The target is the ATP synthase epsilon chain from Paramagnetospirillum magneticum.

Target sequence: MAEKIQFELVSPAKLLVSSKVDMVVVPGAEGDFGALALHAPMITTVRPGVIDIHDGGKVSSSVFVAGGFAEVNEERITVLAEEAIPVGELTAEMAEARKKAAKEALDDAKSDRDKAHAGRLMLVAEAMAAAVA

Starting minibinder sequence: GDEEYLAVLDPEALEMLEDLLEKIESGEVSIEELEQMLIRFFARALRAIANEREREQIDQIVISLRRAIREEERRREAAARQ

Folding the sequences together gives this model.
């Protein structure tokens, strides 16, 4: 009997997902990873990208995250996301707005720290554009 | 150490960290609210880093805070059973 894992996705505004699922594929810092029942404990950062939620033997839904971190243990996986948007709600206009904001931040950057921040904003924008397609 | 925290966190991030620690101790806010505060802190702290060493320091702080929030969650759950 395949066991389900509790998945919780939390953003600054609210709890977005709380349900039992077969598996969640998360864009971790070292590459995408799958979290399922009885996964060894881990905590890792999450890079901008799409979380795929698997239930019923298929990807049942997908959520774009702007980054965050994930905690996995035997009981559940929790993703705390800086920003989370269901993929079906994303638009090319949103992605283009993010690219413009990141470019403006790069143009305004005065220090290496500001430039690094602008680079991270661009990674979010690029990941969002990829998720829209 | 304390000097590493000061070096990697700007004044706003430090204020967010202090507020989060106070709220964890006080029990005034929900676990969900603590998690939201943690994510806001993480996002703010990441804006200021310049290299991988500083990123690792932020990750360690966030991991420690997440564990503290989870411990508080477990304490509230235990209290609710009795």
């Amino acid at each position: 009997m395949a066991e389900k894992i509790q998945f919780e996705l939390v953003s600054p505004a609210k709890l977005l997902v709380s349900s039992k699922v077969d598996m969640v594929v998360v864009p971790g810092a070292e590459g995408d990873f799958g979290a399922l029942a009885l996964h060894a404990p881990m905590i890792t950062t999450v890079r901008p990208g799409v979380i795929d939620i698997h239930d019923g033997g298929k990807v049942s839904s997908s959520v774009f995250v702007a980054g965050g971190f994930a905690e996995v243990n035997e009981e559940r996986i929790t993703v705390l996301a800086e920003e989370a948007i269901p993929v079906g709600e994303l638009t090319a206009e949103m992605a283009e707005a993010r690219k413009k904001a990141a470019k403006e931040a790069l143009d305004d950057a005065k220090s290496d720290r500001d430039k690094a921040h602008a680079g991270r904003l661009m990674l979010v924008a690029e990941a969002m554009a990829a998720a829209v397609a | 150490g304390d000097e590493e925290y000061l070096a990697v966190l700007d004044p706003e991030a430090l204020e967010m960290l202090e507020d989060l620690l106070e709220k964890i101790e006080s029990g005034e806010v929900s676990i969900e609210e603590l998690e939201q505060m943690l994510i806001r802190f993480f996002a703010r702290a990441l804006r200021a880093i310049a290299n991988e060493r500083e990123r690792e320091q932020i990750d360690q702080i966030v991991i420690s805070l997440r564990r503290a929030i989870r411990e508080e969650e477990r304490r509230r759950e235990a209290a609710a059973r009795q």

All structures and binding effects described here are computed predictions, not measurements.

## Design 1: positions 43 and 73

The predicted outcome of A43→P + E73→Q is a loss of binding to the target. In the starting binder, A43 in helix 3 rests against the target's E82, and E73 in helix 4 forms a salt bridge with the target's R76. Proline tends to disrupt a helix, and glutamine gives up the charge. The variant has no reliable placement on the target, so neither explanation can be checked. The starting binder remains the current lead.

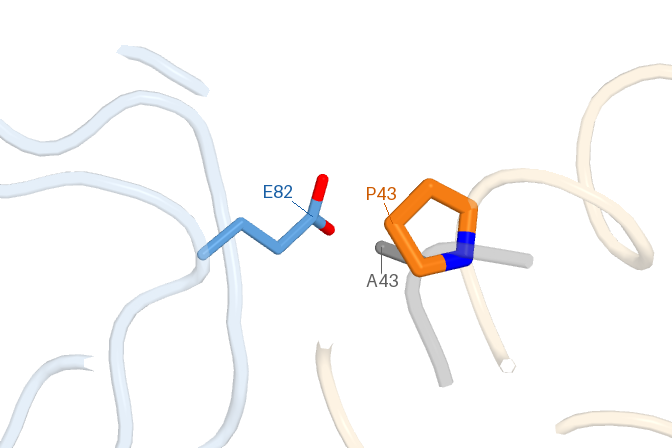
A43→P near the target's E82, overlaid on the earlier pose, with the old side chain gray, the new one orange and target residues blue. In every panel, a dashed line is a polar contact in that particular model; the text follows the consensus of the predictions, so the two can differ.

## Design 2: positions 63 and 73

Here's the takeaway for I63→L + E73→D: predicted binding deteriorates. Both swaps are conservative and lie in helix 4. Leucine reshapes the side chain that meets the target's I43, while aspartate keeps the negative charge but has less reach toward the target's R76. Either could spoil a close fit, although the docking is too uncertain to tell.

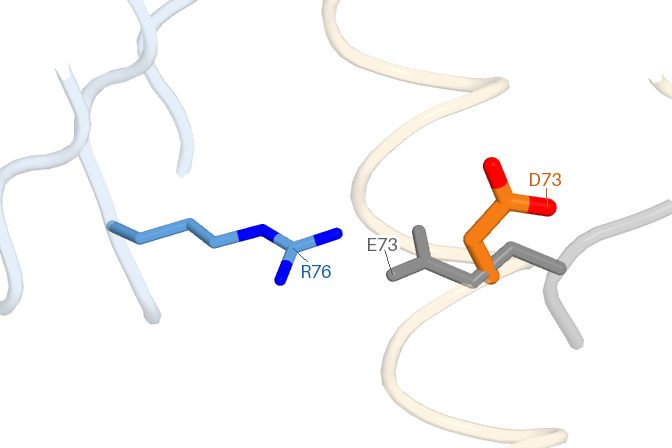
E73→D beside the target's R76, overlaid on the earlier pose.

## Design 3: positions 47 and 48

R47→F + A48→G is expected to make the binder bind the target worse. In helix 3 of the current lead, R47 lies against the target's H117, and the backbone of A48 hydrogen-bonds to the target's R113. Phenylalanine replaces a flexible, charged chain with a rigid ring, and glycine loosens the backbone. No dependable pose emerges, and the two effects cannot be separated.

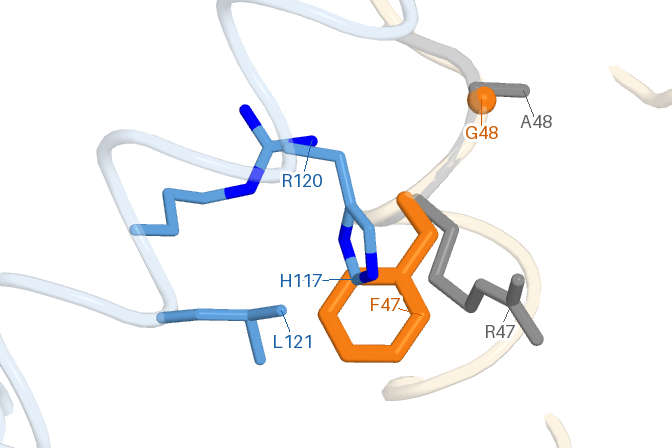
R47→F + A48→G near the target's H117, R120 and L121, overlaid on the earlier pose.

## Design 4: positions 43 and 48

The A43→S + A48→G variant is predicted to bind more strongly than the current lead. The binder's S43 keeps alanine's contact with the target's E82 and adds a hydrogen bond to it, as suits a small hydroxyl beside a carboxylate. G48 preserves the backbone bond to the target's R113.

The new bond is a plausible source of the gain, though neither swap is tested alone. Since glycine is acceptable here, suspicion in design 3 shifts toward F47. This design becomes the current lead.

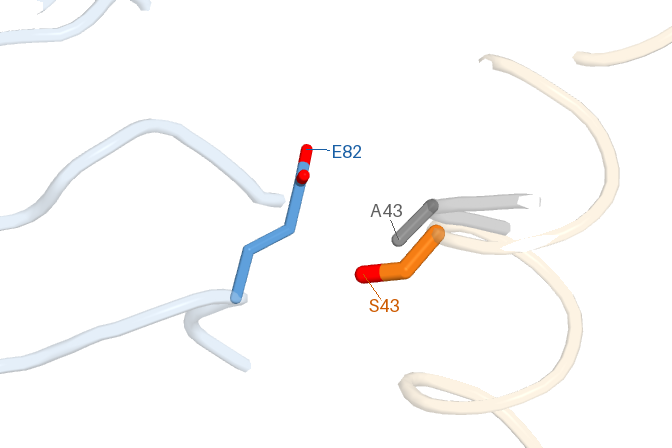
A43→S next to the target's E82.

## Design 5: positions 36 and 40

The modelled interface of Q36→I + R40→Q is likely better than that of the current lead. In the lead, Q36 of helix 3 only grazes the target's V10 to L15 stretch, whereas isoleucine settles against the target's P12. The binder's Q40 still touches that proline but loses the hydrogen bond that R40 makes to its backbone.

A proline ring is a good partner for a nonpolar side chain, so improved packing may outweigh the lost bond. Both swaps are carried forward.

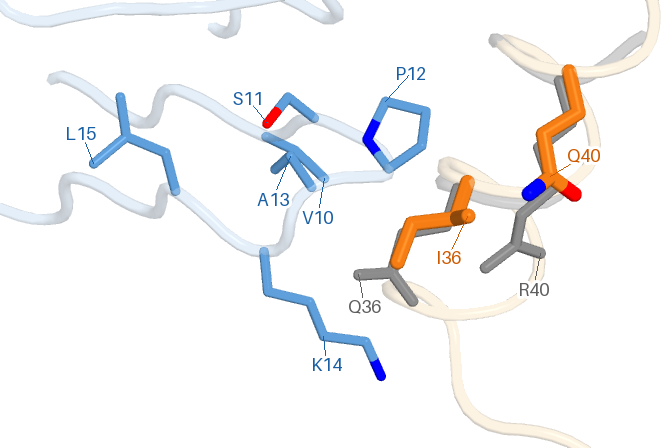
Q36→I + R40→Q along the target's V10 to L15 stretch, including P12.

## Design 6: positions 49 and 54

The modelled binding of I49→E + E54→R is judged far worse than the current lead's. The binder's I49, in the loop between helices 3 and 4, only brushes the target's R113, A116 and R120. Its E54, in helix 4, forms a salt bridge with the target's R113.

Reversing that charge would turn attraction into repulsion, and glutamate at 49 removes a hydrophobic side chain that might support the loop. Both are inferences, as the variant finds no convincing pose.

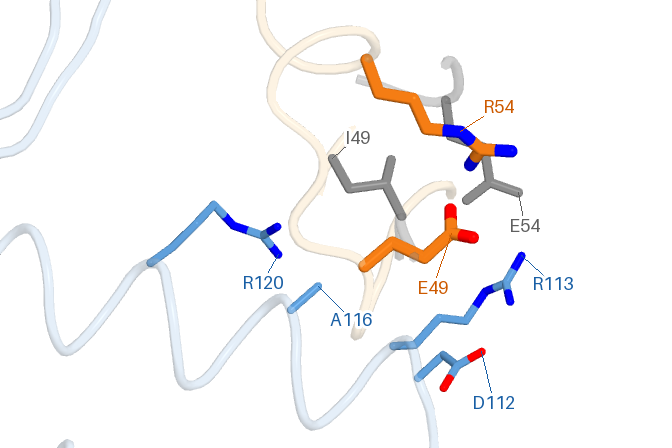
I49→E + E54→R near the target's D112, R113, A116 and R120, overlaid on the earlier pose.

## Design 7: positions 32 and 36

The predicted outcome of E32→M + I36→W is a large loss of binding. Early in helix 3, the lead's E32 touches the target's L16, but methionine makes no lasting contact. Tryptophan at 36 lies against the target's V10 and K14 in place of P12. Its ring may be too bulky for the spot that isoleucine fills, though the swap at 32 could also contribute.

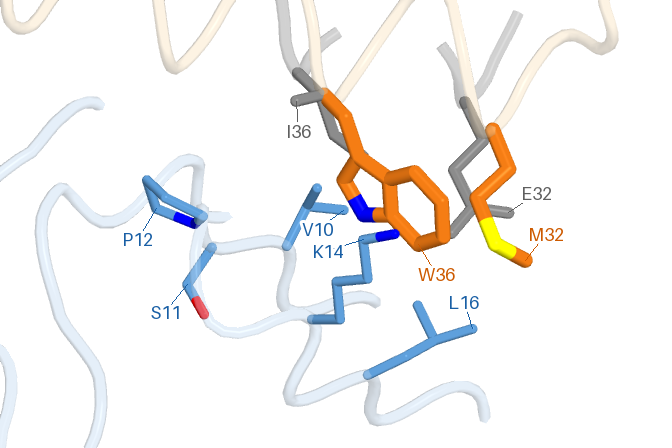
I36→W + E32→M beside the target's V10, P12, K14 and L16.

## Design 8: positions 39 and 47

For I39→H + R47→Y, the takeaway is that predicted binding deteriorates sharply. The binder's I39 sits in the middle of helix 3, nestled among the target's P12, L80, A81 and E82. Polar histidine is probably a poor match for this largely nonpolar patch. Tyrosine, like the earlier phenylalanine, puts a ring where the binder's R47 meets the target's H117. Without a trustworthy pose, both swaps remain suspects.

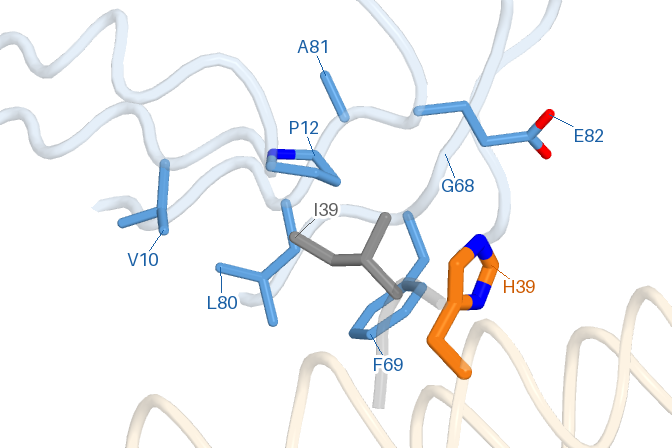
I39→H among the target's P12, F69, L80, A81 and E82, overlaid on the earlier pose.

## Design 9: positions 48 and 50

G48→Q + A50→L is expected to make the binder bind much worse. The lead's G48 bonds to the target's R113 through its backbone, and A50 in the following loop fits against the target's D112 and R113. Both swaps add bulk where the binder turns close to a target helix. Crowding is a reasonable guess, but the model cannot place this variant with confidence.

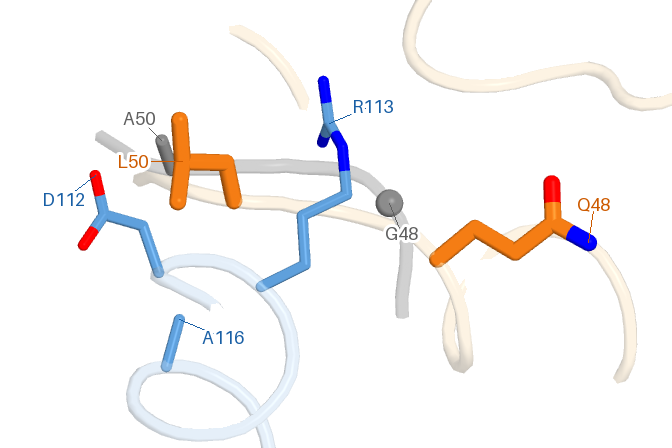
A50→L + G48→Q near the target's D112, R113 and A116.

## Design 10: positions 32 and 35

The E32→L + E35→N variant is predicted to bind on par with the current lead. In helix 3, position 32 trades contact with the target's L16 for contact with its V10, and N35 touches the target's L80 just as E35 does. Neither glutamate has a salt bridge to lose, which may explain the tolerance. The lead keeps both glutamates.

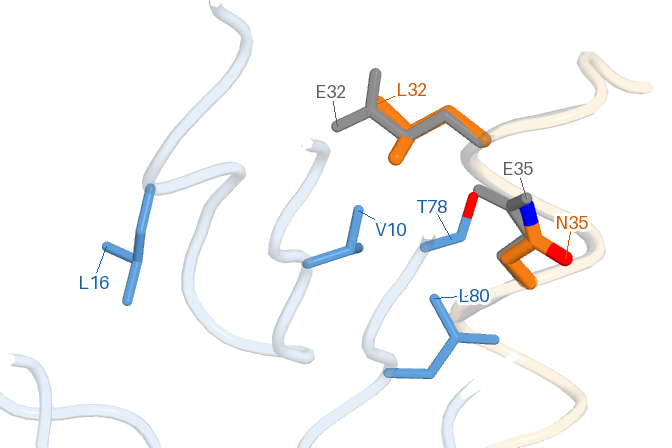
E32→L + E35→N beside the target's V10, L16, T78 and L80.

## Design 11: positions 40 and 49

With Q40→E + I49→D, the modelled interface is likely far worse than the current lead's, and the pose is uncertain. Glutamate puts a charge against the target's P12, which offers nothing to balance it. Aspartate replaces the loop isoleucine that skims the target's R113, A116 and R120.

An acid at binder position 49 again accompanies a large predicted loss, despite the nearby target arginines. The isoleucine may help shape the loop, but it is never swapped alone.

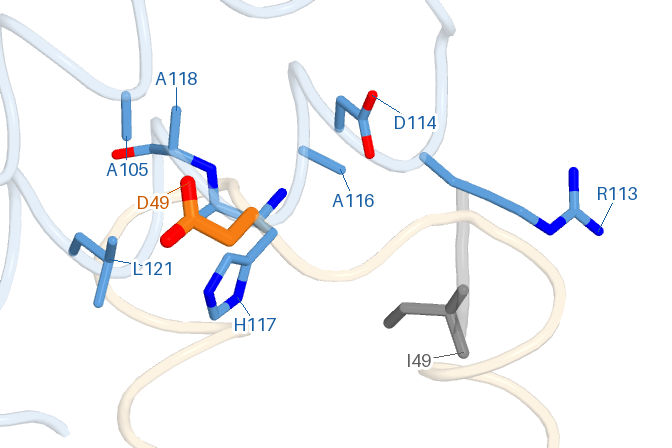
I49→D near the target's R113, A116 and H117, overlaid on the earlier pose.

## Design 12: position 35

The computed binding of E35→Q is judged worse than the current lead's. This single swap removes a charge from helix 3 while keeping nearly the same shape, and both side chains rest on the target's L80. The contacts do not explain the loss. Nor is charge a complete answer, since neutral asparagine is tolerated alongside L32 in design 10.

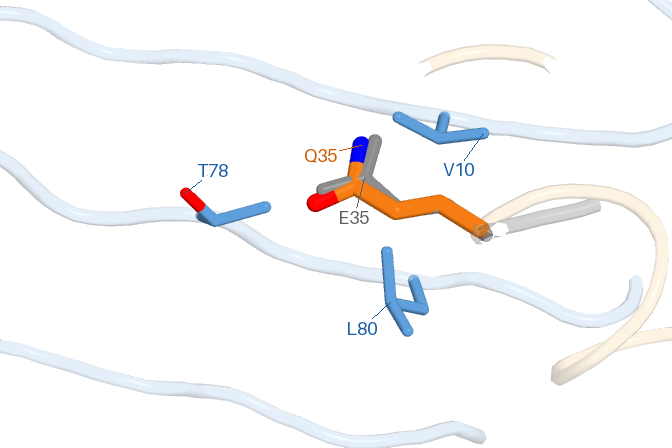
E35→Q near the target's V10, T78 and L80.

## Design 13: positions 32 and 47

The predicted outcome of E32→P + R47→A is a loss of binding. Proline at 32 gives up the contact with the target's L16. Alanine at 47 only skims the target's R113, H117 and R120, where arginine lies firmly against H117. The binder's A50 also loses touch with the target's D112. Helix 3 thus appears to loosen its hold at both ends, and the current lead stands.

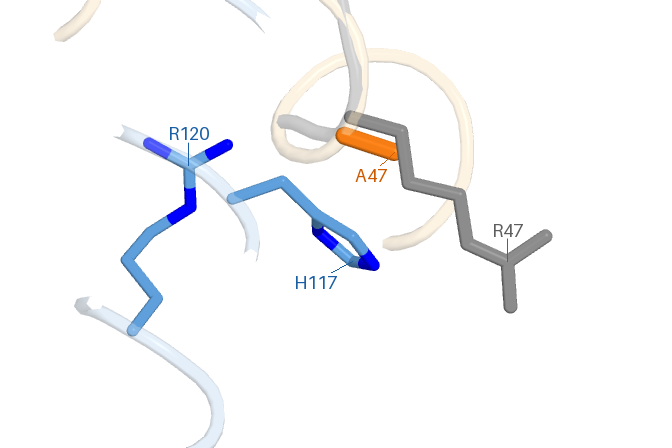
R47→A facing the target's H117 and R120.

## Design 14: position 66

The takeaway for R66→M is that predicted binding improves. In helix 4 of the lead, R66 lies against the target's F69, E71 and L80 and forms a salt bridge with E71. Methionine gives up that bridge and the F69 contact, keeps touching E71 and L80, and reaches the target's I43.

This single swap accounts for the gain. The likely reason is that a long, nonpolar chain suits this mostly hydrophobic surface better than a charge that is costly to bury. The M66 design becomes the current lead.

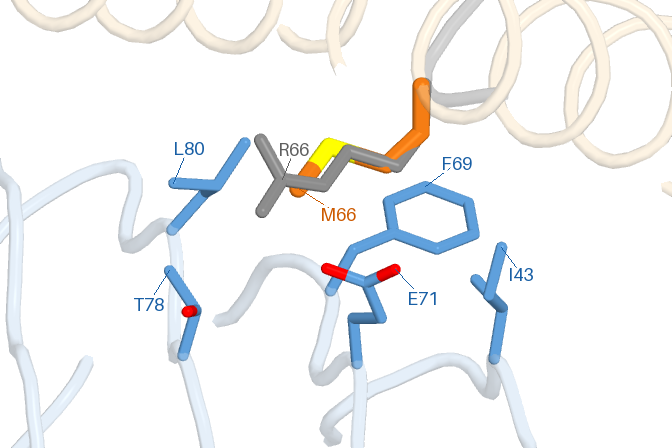
R66→M among the target's I43, F69, E71, T78 and L80.

## Design 15: position 50

A50→Q is expected to make no real difference to binding. In the binder's loop, alanine touches the target's D112, and glutamine touches both D112 and R113. The position evidently has room for a longer polar chain, which hints that design 9 suffers from Q48 or from leucine in particular. The current lead keeps A50.

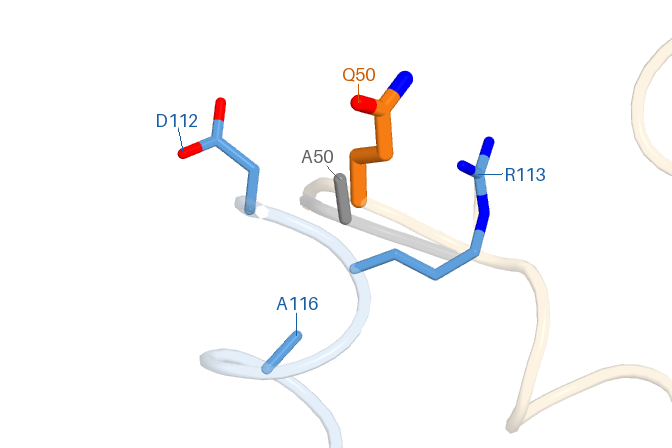
A50→Q beside the target's D112, R113 and A116.

## Design 16: positions 42 and 62

The F42→W + V62→A variant is expected to bind about as well as the current lead. In helix 3, tryptophan retains phenylalanine's contacts with the target's G68, F69 and E82 and extends to G67. In helix 4, the smaller A62 still touches the target's F69, and the binder's I63 now joins it. Growth on one helix may offset shrinkage on the other, leaving that ring covered. Neither swap is kept.

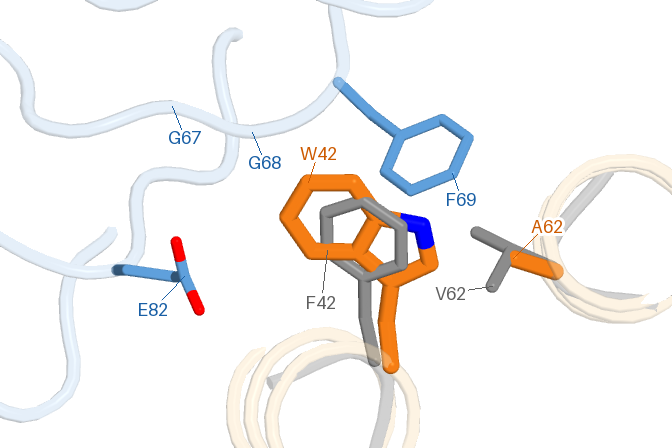
F42→W + V62→A around the target's G67, G68, F69 and E82.

## Design 17: positions 48 and 70

The computed interface of G48→L + R70→P is likely far worse than the current lead's. Leucine adds bulk where the binder's backbone bonds to the target's R113. Proline removes the salt bridge between the binder's R70 and the target's E71, and probably distorts helix 4. No credible pose is found, and either swap could be responsible.

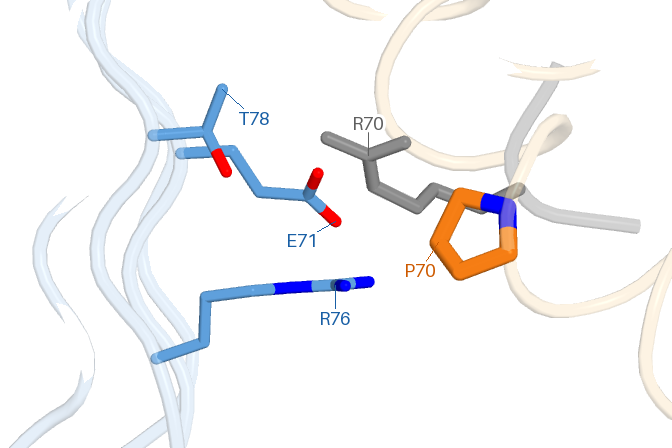
R70→P near the target's E71, R76 and T78.

## Design 18: positions 70 and 73

The modelled binding of R70→K + E73→Q is judged better than the current lead's. In helix 4, K70 loses arginine's salt bridge with the target's E71 but still touches it, and gains packing and a hydrogen bond with the target's T78. Its charge remains close to the target's positive R76. The binder's Q73 hydrogen-bonds to R76, while its E77 takes over the salt bridge.

Elsewhere, the binder's I63 and M66 gain contact with the target's F69 and A70 respectively, while I36, F42 and S43 lose some packing. The benefit may therefore come from a better-seated helix 4. Q73 is clearly tolerable here, which points toward proline as the trouble in design 1. Both swaps enter the current lead.

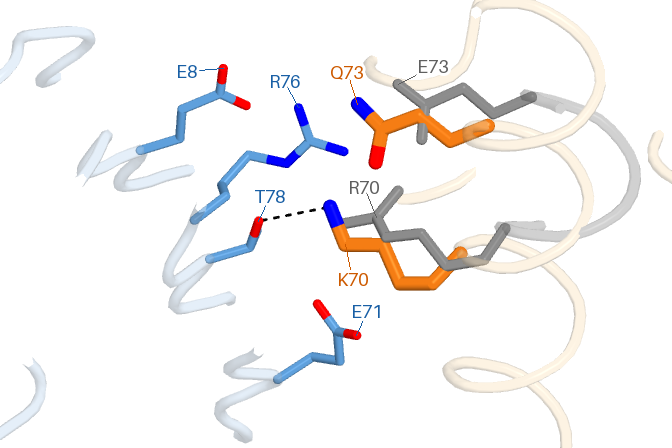
R70→K + E73→Q beside the target's E71, R76 and T78.

## Design 19: positions 55 and 66

The predicted outcome of R55→L + M66→S is a large loss of binding. In helix 4, R55 only brushes the target's R120, and leucine makes no consistent contact. Serine at 66 hydrogen-bonds to the target's E71 but abandons methionine's packing across F69, A70, E71 and L80.

The binder's F42 also slips from the target's F69 and E82 toward G68, and S43 loses its bond to E82. Although L55 may contribute, the result fits design 14: covering this surface seems to matter more than a polar bond to E71.

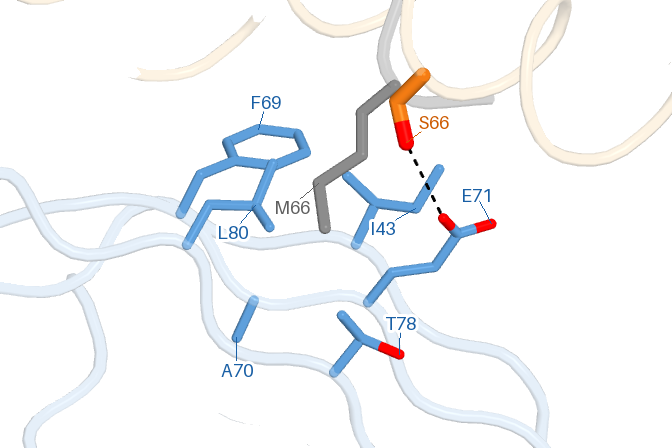
M66→S facing the target's I43, F69, A70, E71 and L80.

## What this target wants

The best binder overall is design 18, which carries Q36→I + R40→Q + A43→S + A48→G + R66→M + R70→K + E73→Q. Its interface is modelled with confidence, and it is predicted to bind far better than the starting binder.

Final sequence: GDEEYLAVLDPEALEMLEDLLEKIESGEVSIEELEIMLIQFFSRALRGIANEREREQIDQIVISLMRAIKEEQRRREAAARQ

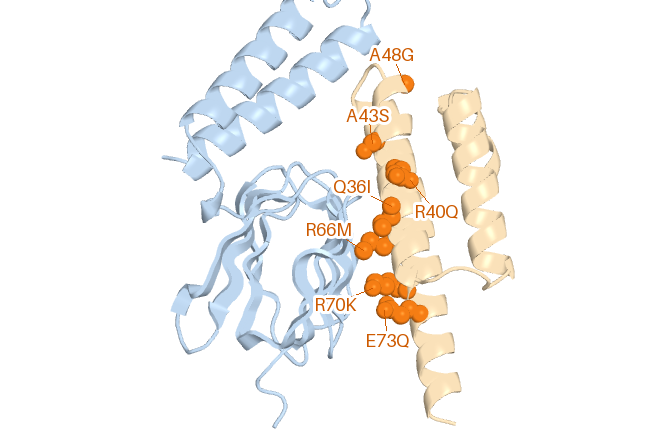
The whole final complex, with the target pale blue, the binder pale orange and side chains that differ from the start as orange spheres.

The predictions favor a nonpolar center built from helices 3 and 4. The binder's I39 covers the target's P12 and L80, an aromatic residue at 42 joins V62 and I63 around the target's F69, and methionine at 66 spans F69 and L80. Position 66 has the most direct support, because its gain comes from a single swap.

Around that center, the predictions favor well-placed polar groups: binder S43 for the target's E82, R47 for H117, K70 for T78, and Q73 with E77 for R76. They also favor keeping the binder's E35 and E54, pairing I36 with Q40, and leaving position 48 small. Binder positions 32 and 50 allow some variety.

On the binder, the predictions argue against prolines within the contacting helices, aromatic rings at 36 or 47, histidine at 39, acids at 49, a positive charge at 54 and a short polar side chain at 66. These warnings all come from paired swaps, so each is provisional.